The target was the bacterial esterase YbdB.

Target sequence: MTETDKPALLRHLNDLSRQTMLEWMGIEFIDVGEDFLLAKMPVRPQVHQPYGLLHGGASVALGESVGSTLSNHVLTDSGLMAVGTDITAHHLRPVFTGTVYCRAVLRRKGTSVHYTEMEVTDEKGRLVCAMSMGNMVVARKQAT

Starting antibody Fv, with each chain numbered sequentially: VH: EVQLLESGGGLVQPGGSLRLSCAASGFFSDLVGMNWVRQAPGKGLEWVSSIHQRLRATYYADSVKGRFTISRDNSKNTLYLQMNSLRAEDTAVYYCAGTTDDDDDDVWGQGTTVTVSS VL: DIQMTQSPSSLSASVGDRVTITCRSSQRIDNELNWYQQKPGKAPKLLIFVAPNRLSGVPSRFRGSGSETDFTLTISGLQPEDSATYYCQQFPAESNTFGGGTKVEIK

The two are predicted to dock like this:
């Protein structure tokens, strides 16, 4: 993938998010490569827990969204899709306002299973949440 | 505690190049976000560039995009700013600054002076 | 890019005065605003982070406030050592913007 392909690819990934949970949460993909995907999400009331912190579950939803989007992206034009099987999260820093960033890295691209790691950071790059997830690779016809 | 020291400034002609270094004493790996900030004589602070370790990303002010490159070398505990196609308006004191995971404060160097003049 | 308009550009006040410095962003921001103090020949020093939070060790006479587009730094009971230039900073990871600065001088 070249630098000239990236803007069109990011527009495509963000277009896929319309009218979904990703759009409602404000998740925006901002960088992509062969084995990584980077997104940002504003910390607004929609993603707050009751005391005004970024909800830990919202961090997990962000992580799963970025991880699964990456896992599916690497299967483009293969007739295959990736479906999430598990996610594990460690919440390490509270966030009250601003924007968080999530970087997913595809650590293992197996024929049947993908393994992805994701980190959520604040604006200064401090670690907010560390995650890993699995995706099962299946034929796209199974989705029906 | 991490301390930062900039070097590599000097006098250079327009169109020339310089590479600034920012050496860290202490644990450089604790610095998760680093920045270059400049200040022209008698003027205010201007952000130049950022590098974020966990995002694996670099960002630049519009005034320097395409001319400046930020990088870090963890084996040498050093942040760099490669400055090409220098212009008179790049004349400034250049500061490096960094943030650790566990601190709300930031760390600043004392600055290094770049003068672009014919 | 977000523009940060800081005012006044300079002010002169007496020891013990209350001074107020304002910073206005061109777009709504989510309290991601810092205040720095800089003395001549020195690197900037963080006072207020993610307004209104005061950094440990900063005197209580420094107070940050505001939200969205309008932010203030207030110094209640100005001291001689507060003579400096003050900068606001908006600091998202992808870009960064300082205000133009406010020079505070003691009469």
């Amino acid at each position: 993938m070249t630098e000239t392909d990236k803007p069109a690819l990011l527009r495509h990934l963000n277009d896929l998010s319309r009218q979904t949970m990703l759009e409602w949460m404000g998740i925006e993909f901002i960088d992509v490569g062969e084995d990584f995907l980077l997104a940002k999400m504003p910390v607004r009331p929609q993603v707050h827990q009751p005391y005004g912190l970024l909800h830990g579950g919202a961090s997990v939803a962000l992580g799963e969204s970025v991880g699964s989007t990456l896992s599916n992206h690497v299967l483009t034009d293969s007739g295959l899709m990736a479906v999430g099987t598990d996610i594990t999260a460690h919440h390490l820093r509270p966030v009250f306002t601003g924007t968080v960033y999530c970087r997913a890295v595809l650590r293992r691209k197996g024929t049947s299973v993908h393994y992805t790691e994701m980190e959520v950071t604040d604006e200064k790059g401090r670690l907010v949440c560390a995650m890993s997830m699995g995706n099962m690779v299946v034929a796209r016809k199974q989705a029906t | 505690e991490v301390q930062l020291l900039e070097s590599g400034g000097g006098l250079v002609q327009p169109g020339g190049s310089l590479r600034l270094s920012c050496a860290a004493s202490g644990f450089f790996s604790d610095l998760v976000g680093m920045n270059w900030v400049r200040q022209a004589p008698g003027k205010g602070l201007e952000w130049v560039s950022s590098i974020h370790q966990r995002l694996r990303a670099t960002y630049y002010a519009d005034s320097v995009k395409g001319r400046f490159t930020i990088s870090r070398d963890n084996s040498k505990n050093t942040l760099y700013l490669q400055m090409n196609s220098l212009r008179a308006e790049d004349t400034a004191v250049y500061y490096c600054a960094g943030t650790t995971d566990d601190d709300d404060d930031d760390v600043w160097g004392q600055g290094t002076t770049v003068t672009v003049s014919s | 890019d977000i523009q940060m308009t800081q005012s006044p550009s300079s002010l002169s006040a007496s020891v013990g005065d209350r001074v107020t410095i304002t910073c206005r962003s061109s777009q709504r921001i989510d309290n991601e605003l810092n205040w720095y103090q800089q003395k001549p020949g020195k690197a900037p020093k963080l006072l207020i982070f993610v307004a209104p939070n005061r950094l440990s060790g900063v005197p209580s006479r420094f107070r940050g406030s505001g939200s969205e587009t309008d932010f203030t730094l207030t110094i209640s009971g100005l001291q001689p050592e507060d003579s400096a230039t003050y900068y606001c900073q908006q600091f998202p990871a992808e870009s960064n913007t300082f205000g133009g600065g406010t020079k505070v001088e003691i009469k």

All structures and binding outcomes described here came from computational prediction, and none was measured.

The first trial combined VL E32M, A93V and E94I, and predicted affinity was far lower than for the starting design. In CDR-L1, methionine removed a like-charge pairing with target E123 but gave up a hydrogen bond to the backbone of target T99. In CDR-L3, V93 kept the alanine's contacts, whereas I94 abandoned a salt bridge with target K40 and contact with Y101 to lie against I30. VH R54 also lost its hydrogen bond to the backbone of target G125. The lost polar bonds probably outweighed the new nonpolar contact.

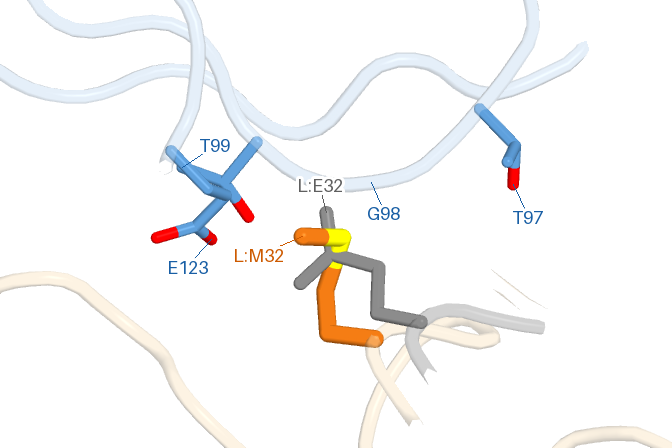
VL E32M near target T97, G98, T99 and E123, with the old side chain gray, the new one orange and target residues blue. Only one of the repeated predictions is pictured each time, with dashes for its possible hydrogen bonds; the text goes by what most predictions agree on, which may be fewer bonds.

The second trial, VH T100I with VL E94R, also gave much lower predicted affinity. VH position 100, in CDR-H3, only grazed target R126 with either side chain. At VL 94, arginine replaced the salt bridge to target K40 with a like-charge pairing, the likelier source of the loss. The bond from VH R54 to target G125 disappeared again, and a new salt bridge between VH D102 and target R93 did not compensate.

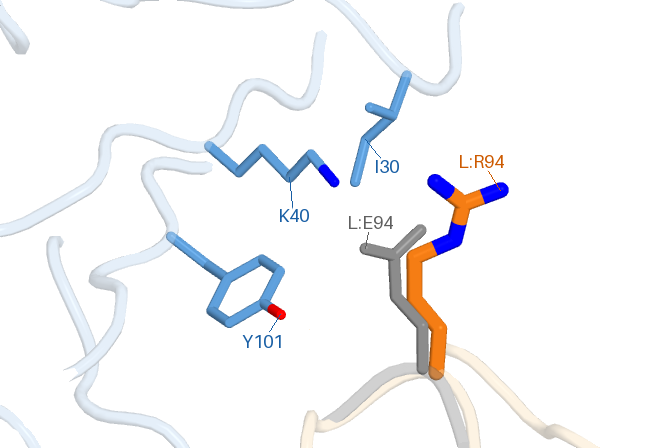
VL E94R beside target I30, K40 and Y101.

VH V32W and H52D, tested in the third trial, lowered predicted affinity sharply. No reliable binding arrangement emerged, so only the earlier contacts offered clues. In CDR-H1, VH V32 had rested against target G125 and R126, where tryptophan may have been too large. In CDR-H2, aspartate would have brought negative charge near target E123, which VH H52 had only brushed.

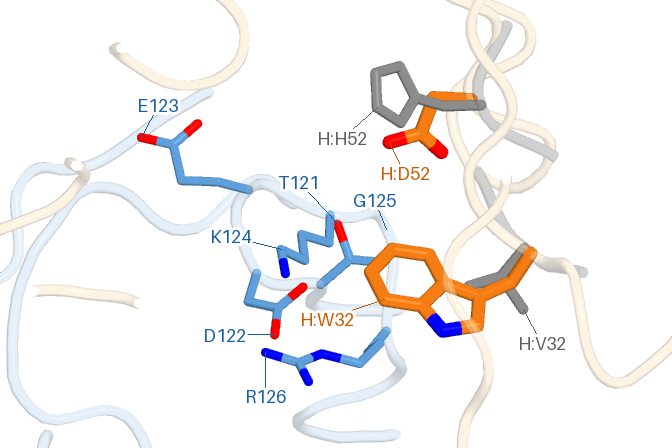
VH V32W and H52D laid onto the earlier pose, beside target T121 through R126.

The fourth trial paired VH D101E with VL F91Y, and predicted affinity was higher. The CDR-H3 glutamate preserved backbone-mediated hydrogen bonds with target R93 and L127 and, being one carbon longer, also lay against R126. The CDR-L3 tyrosine met target E123 and K124 as phenylalanine had. Elsewhere, VH D102 gained a salt bridge with target R93, while VL A93 lost hold of target E123 and VL R28 approached the like-charged target R44. Neither mutation could be credited alone, and both entered the running best.

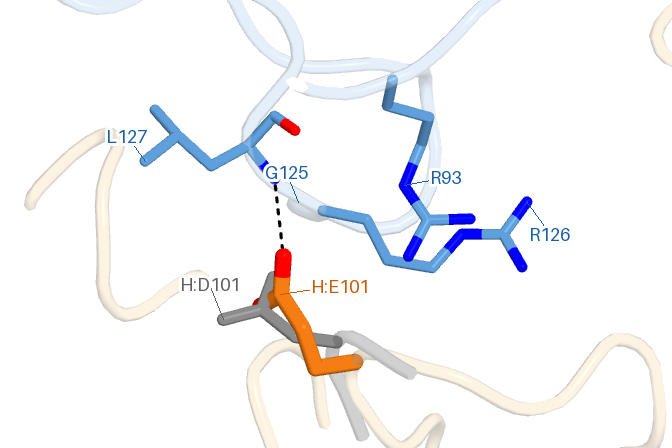
VH D101E with target R93, G125, R126 and L127.

With VH R54K and VL D30E in the fifth trial, predicted affinity fell far below that of the running best. VL E30 retained the salt bridge to target R44 and backbone bond to G98 that the aspartate had by then formed, and added contact with P42. In CDR-H2, lysine still lay across target T121 and L127 but lacked arginine's hydrogen bond to the G125 backbone. This suggested that the reach and multiple donors of the guanidinium group mattered.

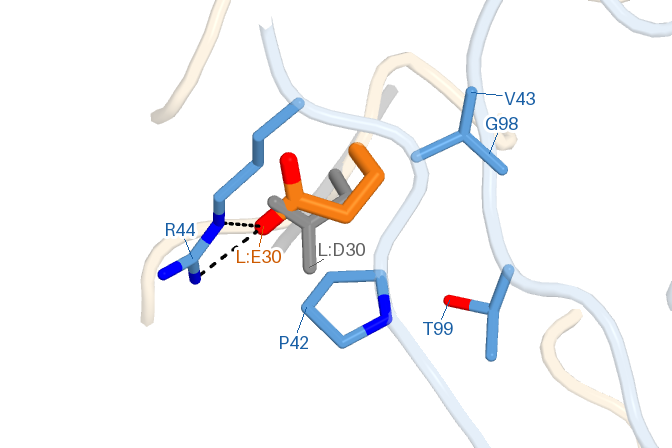
VL D30E near target P42, V43, R44, G98 and T99.

Predicted affinity was higher after the sixth trial's mutations, VH V32P and VL P92S. Proline covered target G125 and R126 as valine had, while the CDR-L3 serine made little contact. The gains lay elsewhere: VH T99 bonded to the backbone of target K124, and VL A93 recovered its backbone bond to target E123. However, VH L55 lost a bond to target R103, and VH D102 its bridge to target R93. Moving prolines in and out of loops may have altered how they settled. Both mutations were carried forward.

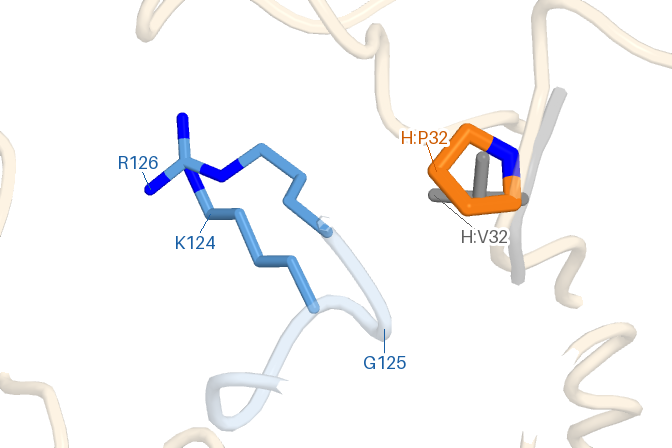
VH V32P against target K124, G125 and R126.

In the seventh trial, VL Y91H and E94K gave lower predicted affinity. Histidine maintained the ring's contacts with target E123 and K124. The glutamate, however, had formed a salt bridge with target K40 and a hydrogen bond with Y101, and lysine found no lasting partner. As with arginine, a positive side chain appeared poorly suited to a site beside a target lysine.

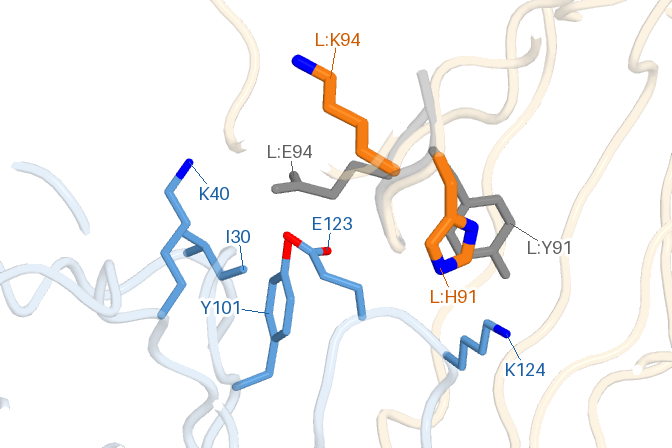
VL Y91H and E94K with target I30, K40, Y101, E123 and K124.

The eighth trial introduced VH E101I with VL N31Y and E32Y, and predicted affinity was much lower. The complex could not be modelled with confidence. Isoleucine lacked the polar group with which VH E101 could bond to the backbone of target L127. The tyrosines added bulk to CDR-L1, replacing the marginal VL N31 and the salt bridge that VL E32 now made with target K124. Their separate costs remained unknown.

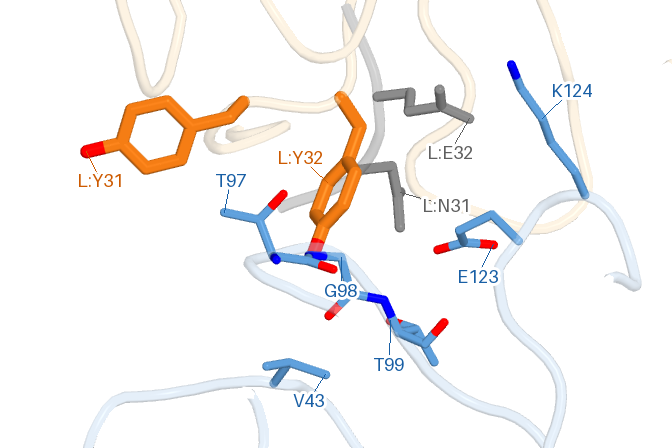
VL N31Y and E32Y laid onto the earlier pose, near target V43, T97, G98, T99, E123 and K124.

A large drop in predicted affinity followed VH L55S, T99E and D103Y in the ninth trial. Again the binder had no dependable placement. VH L55 had leaned on target Y101, a nonpolar contact that serine would struggle to replace. In CDR-H3, T99 had bonded to the backbone of target K124, and the backbone of D103 to target R126. Larger side chains may have disturbed this close fit.

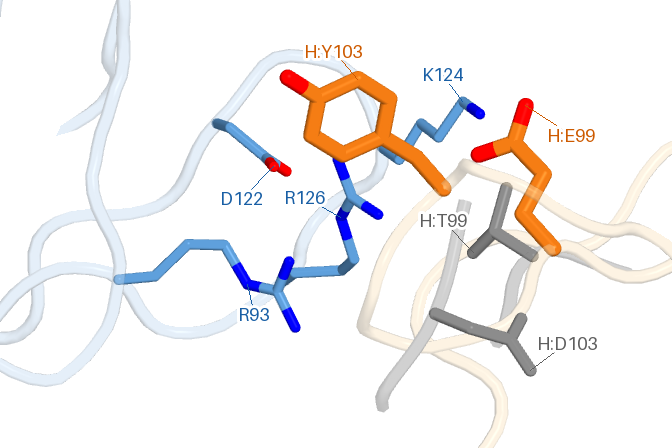
VH T99E and D103Y laid onto the earlier pose, near target R93, D122, K124 and R126.

VL D30Y and E32Y, in the tenth trial, left predicted affinity essentially unchanged, and neither was retained. Salt bridges with target R44 and K124 were lost, as was the backbone bond to G98. Instead, VL Y30 lay against target P42 and bonded through its backbone to T97, while VL Y32 covered target G98 and E123. Aromatic contact apparently could stand in for these charge pairs, making E32Y an unlikely sole cause of the eighth trial's result.

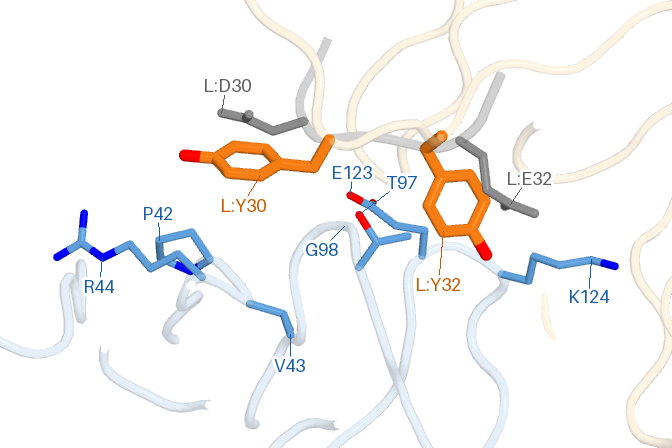
VL D30Y and E32Y with target P42, V43, R44, T97, G98, E123 and K124.

For the eleventh trial, VL A93W with E94Y, predicted affinity was far lower. Tryptophan spread over target I30, L38 and Y101 but lost the alanine's contact and backbone bond with E123. Tyrosine still touched target Y101, yet offered K40 a neutral hydrogen bond in place of a salt bridge. Added aromatic surface in CDR-L3 seemed a poor exchange for these specific interactions.

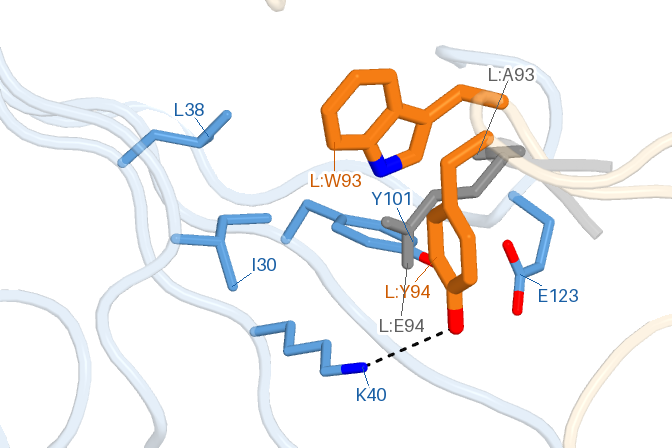
VL A93W and E94Y among target I30, L38, K40, Y101 and E123.

The twelfth trial brought together VH P32E, VL Y91H and VL E94F, which sent predicted affinity much lower. The modelled binding position was too uncertain to reveal new contacts. Phenylalanine could not have supplied the polar bonds to target K40 and Y101, and glutamate may have fitted against target G125 less well than the compact proline. The histidine's share was again unresolved.

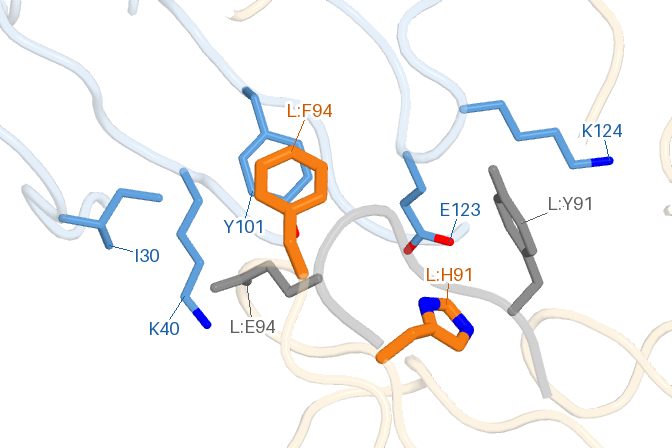
VL Y91H and E94F near target I30, K40, Y101, E123 and K124.

VH E101R and VL D30Y lowered predicted affinity in the thirteenth trial. Arginine kept the backbone bond to target R93 but lost the interactions with R126 and L127, plausibly because positive charge was unwelcome between two target arginines. The tyrosine exchanged the bridge to target R44 for contact with P42, a trade tolerated earlier, which pointed toward VH R101 as the cause. VH R54 also lost its bond to target G125, though it gained a salt bridge with E119.

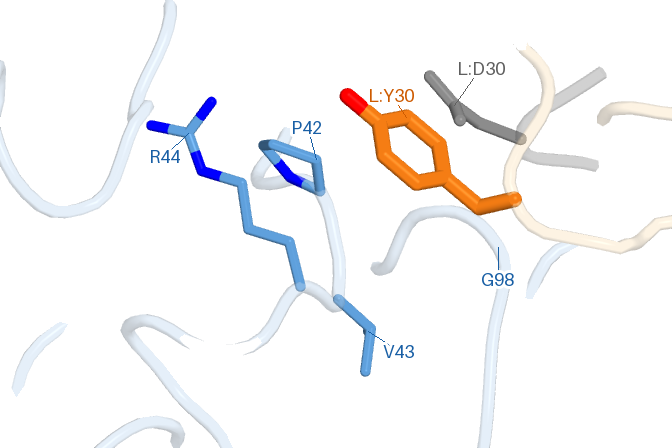
VL D30Y beside target P42, V43, R44 and G98.

The fourteenth trial combined VH G33S, VH H52Q and VL E32P, and predicted affinity was higher. Both VH positions stayed at the fringe of the interface, near target K124 and G125. The VL proline gave up the salt bridge with target K124 and rested against E123, while VH L55 gained contact with target L38 and restored its backbone bond to R103. A subtle repositioning of the loops was possible, but the contacts did not single out a cause. All three mutations joined the running best.

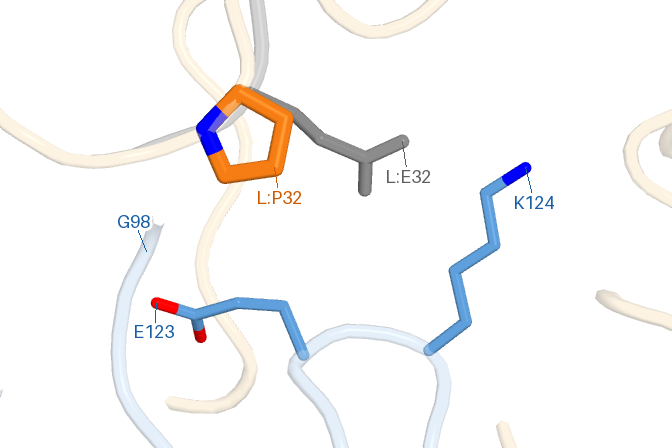
VL E32P with target G98, E123 and K124.

Predicted affinity hardly moved with VH D102E and VL D30G in the fifteenth trial, and the running best stood. Either acid at VH 102 made only slight contact with target R93. Glycine lost the bridge to target R44 but kept the backbone bond to G98 and added another to T97, suggesting that the main chain at VL 30 mattered more than its charge.

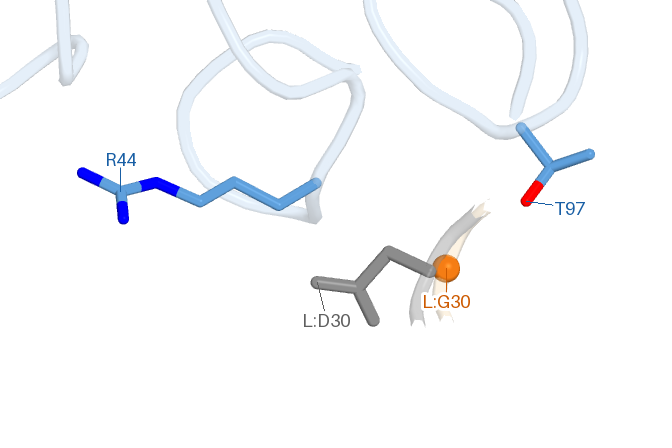
VL D30G near target R44 and T97.

In the sixteenth trial, VH L55E, VH D102Y and VL S92N yielded lower predicted affinity. The glutamate kept the leucine's contacts and added a hydrogen bond to target T121, while the other two positions remained peripheral. VL P32 lost contact with target E123. These changes did not clearly explain the decline, although placing a charge against target L38 and Y101 may have carried a desolvation cost.

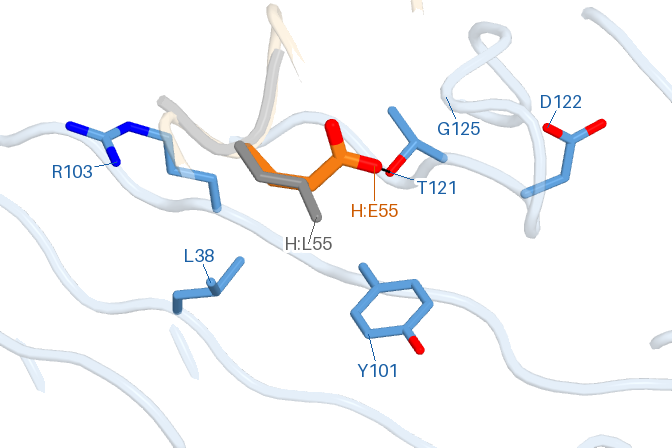
VH L55E among target L38, Y101, R103, T121, D122 and G125.

The best design overall was that of the fourteenth trial, with a confidently modelled interface and far higher predicted affinity than the start. It carried VH V32P, G33S, H52Q and D101E, together with VL E32P, F91Y and P92S.

Final sequence: VH: EVQLLESGGGLVQPGGSLRLSCAASGFFSDLPSMNWVRQAPGKGLEWVSSIQQRLRATYYADSVKGRFTISRDNSKNTLYLQMNSLRAEDTAVYYCAGTTEDDDDDVWGQGTTVTVSS VL: DIQMTQSPSSLSASVGDRVTITCRSSQRIDNPLNWYQQKPGKAPKLLIFVAPNRLSGVPSRFRGSGSETDFTLTISGLQPEDSATYYCQQYSAESNTFGGGTKVEIK

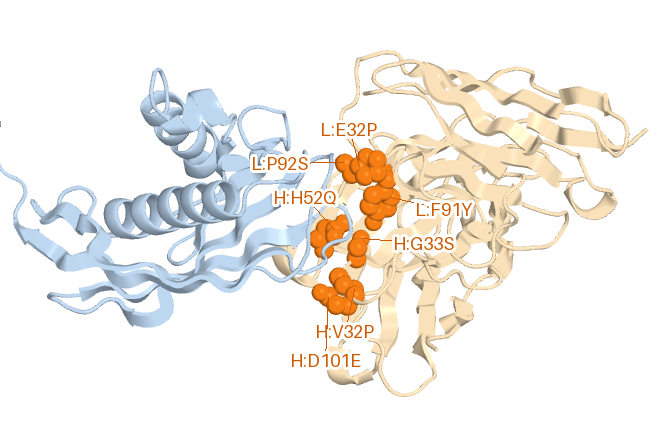
The final complex, with the target pale blue, the binder pale orange and side chains that differ from the start shown as orange spheres.

Taken together, the predictions favored a binder that gripped the target's E123 to L127 loop and the adjacent strands, although no mutation was tested alone. In VH, they favored arginine at 54 to bond to target G125 and E119, leucine at 55 against target L38 and Y101, and a compact proline at 32 over target G125. CDR-H3 did best with threonine at 99 beside target K124 and glutamate at 101 near target R93, R126 and L127. VH D103 and the unmutated D104 completed the hold on target R126.

In VL, the predictions favored tyrosine at 91 and proline at 32 against target E123, a small alanine at 93, and glutamate at 94 to engage target K40 and Y101. Every variant that replaced this glutamate had lower predicted affinity, whereas VL 30 and 32 accepted varied side chains. The changes to avoid, on this evidence, were positive or nonpolar residues at VL 94 and VH 101, lysine at VH 54, polar replacements for VH L55, and large aromatic rings at VH 32 or VL 93.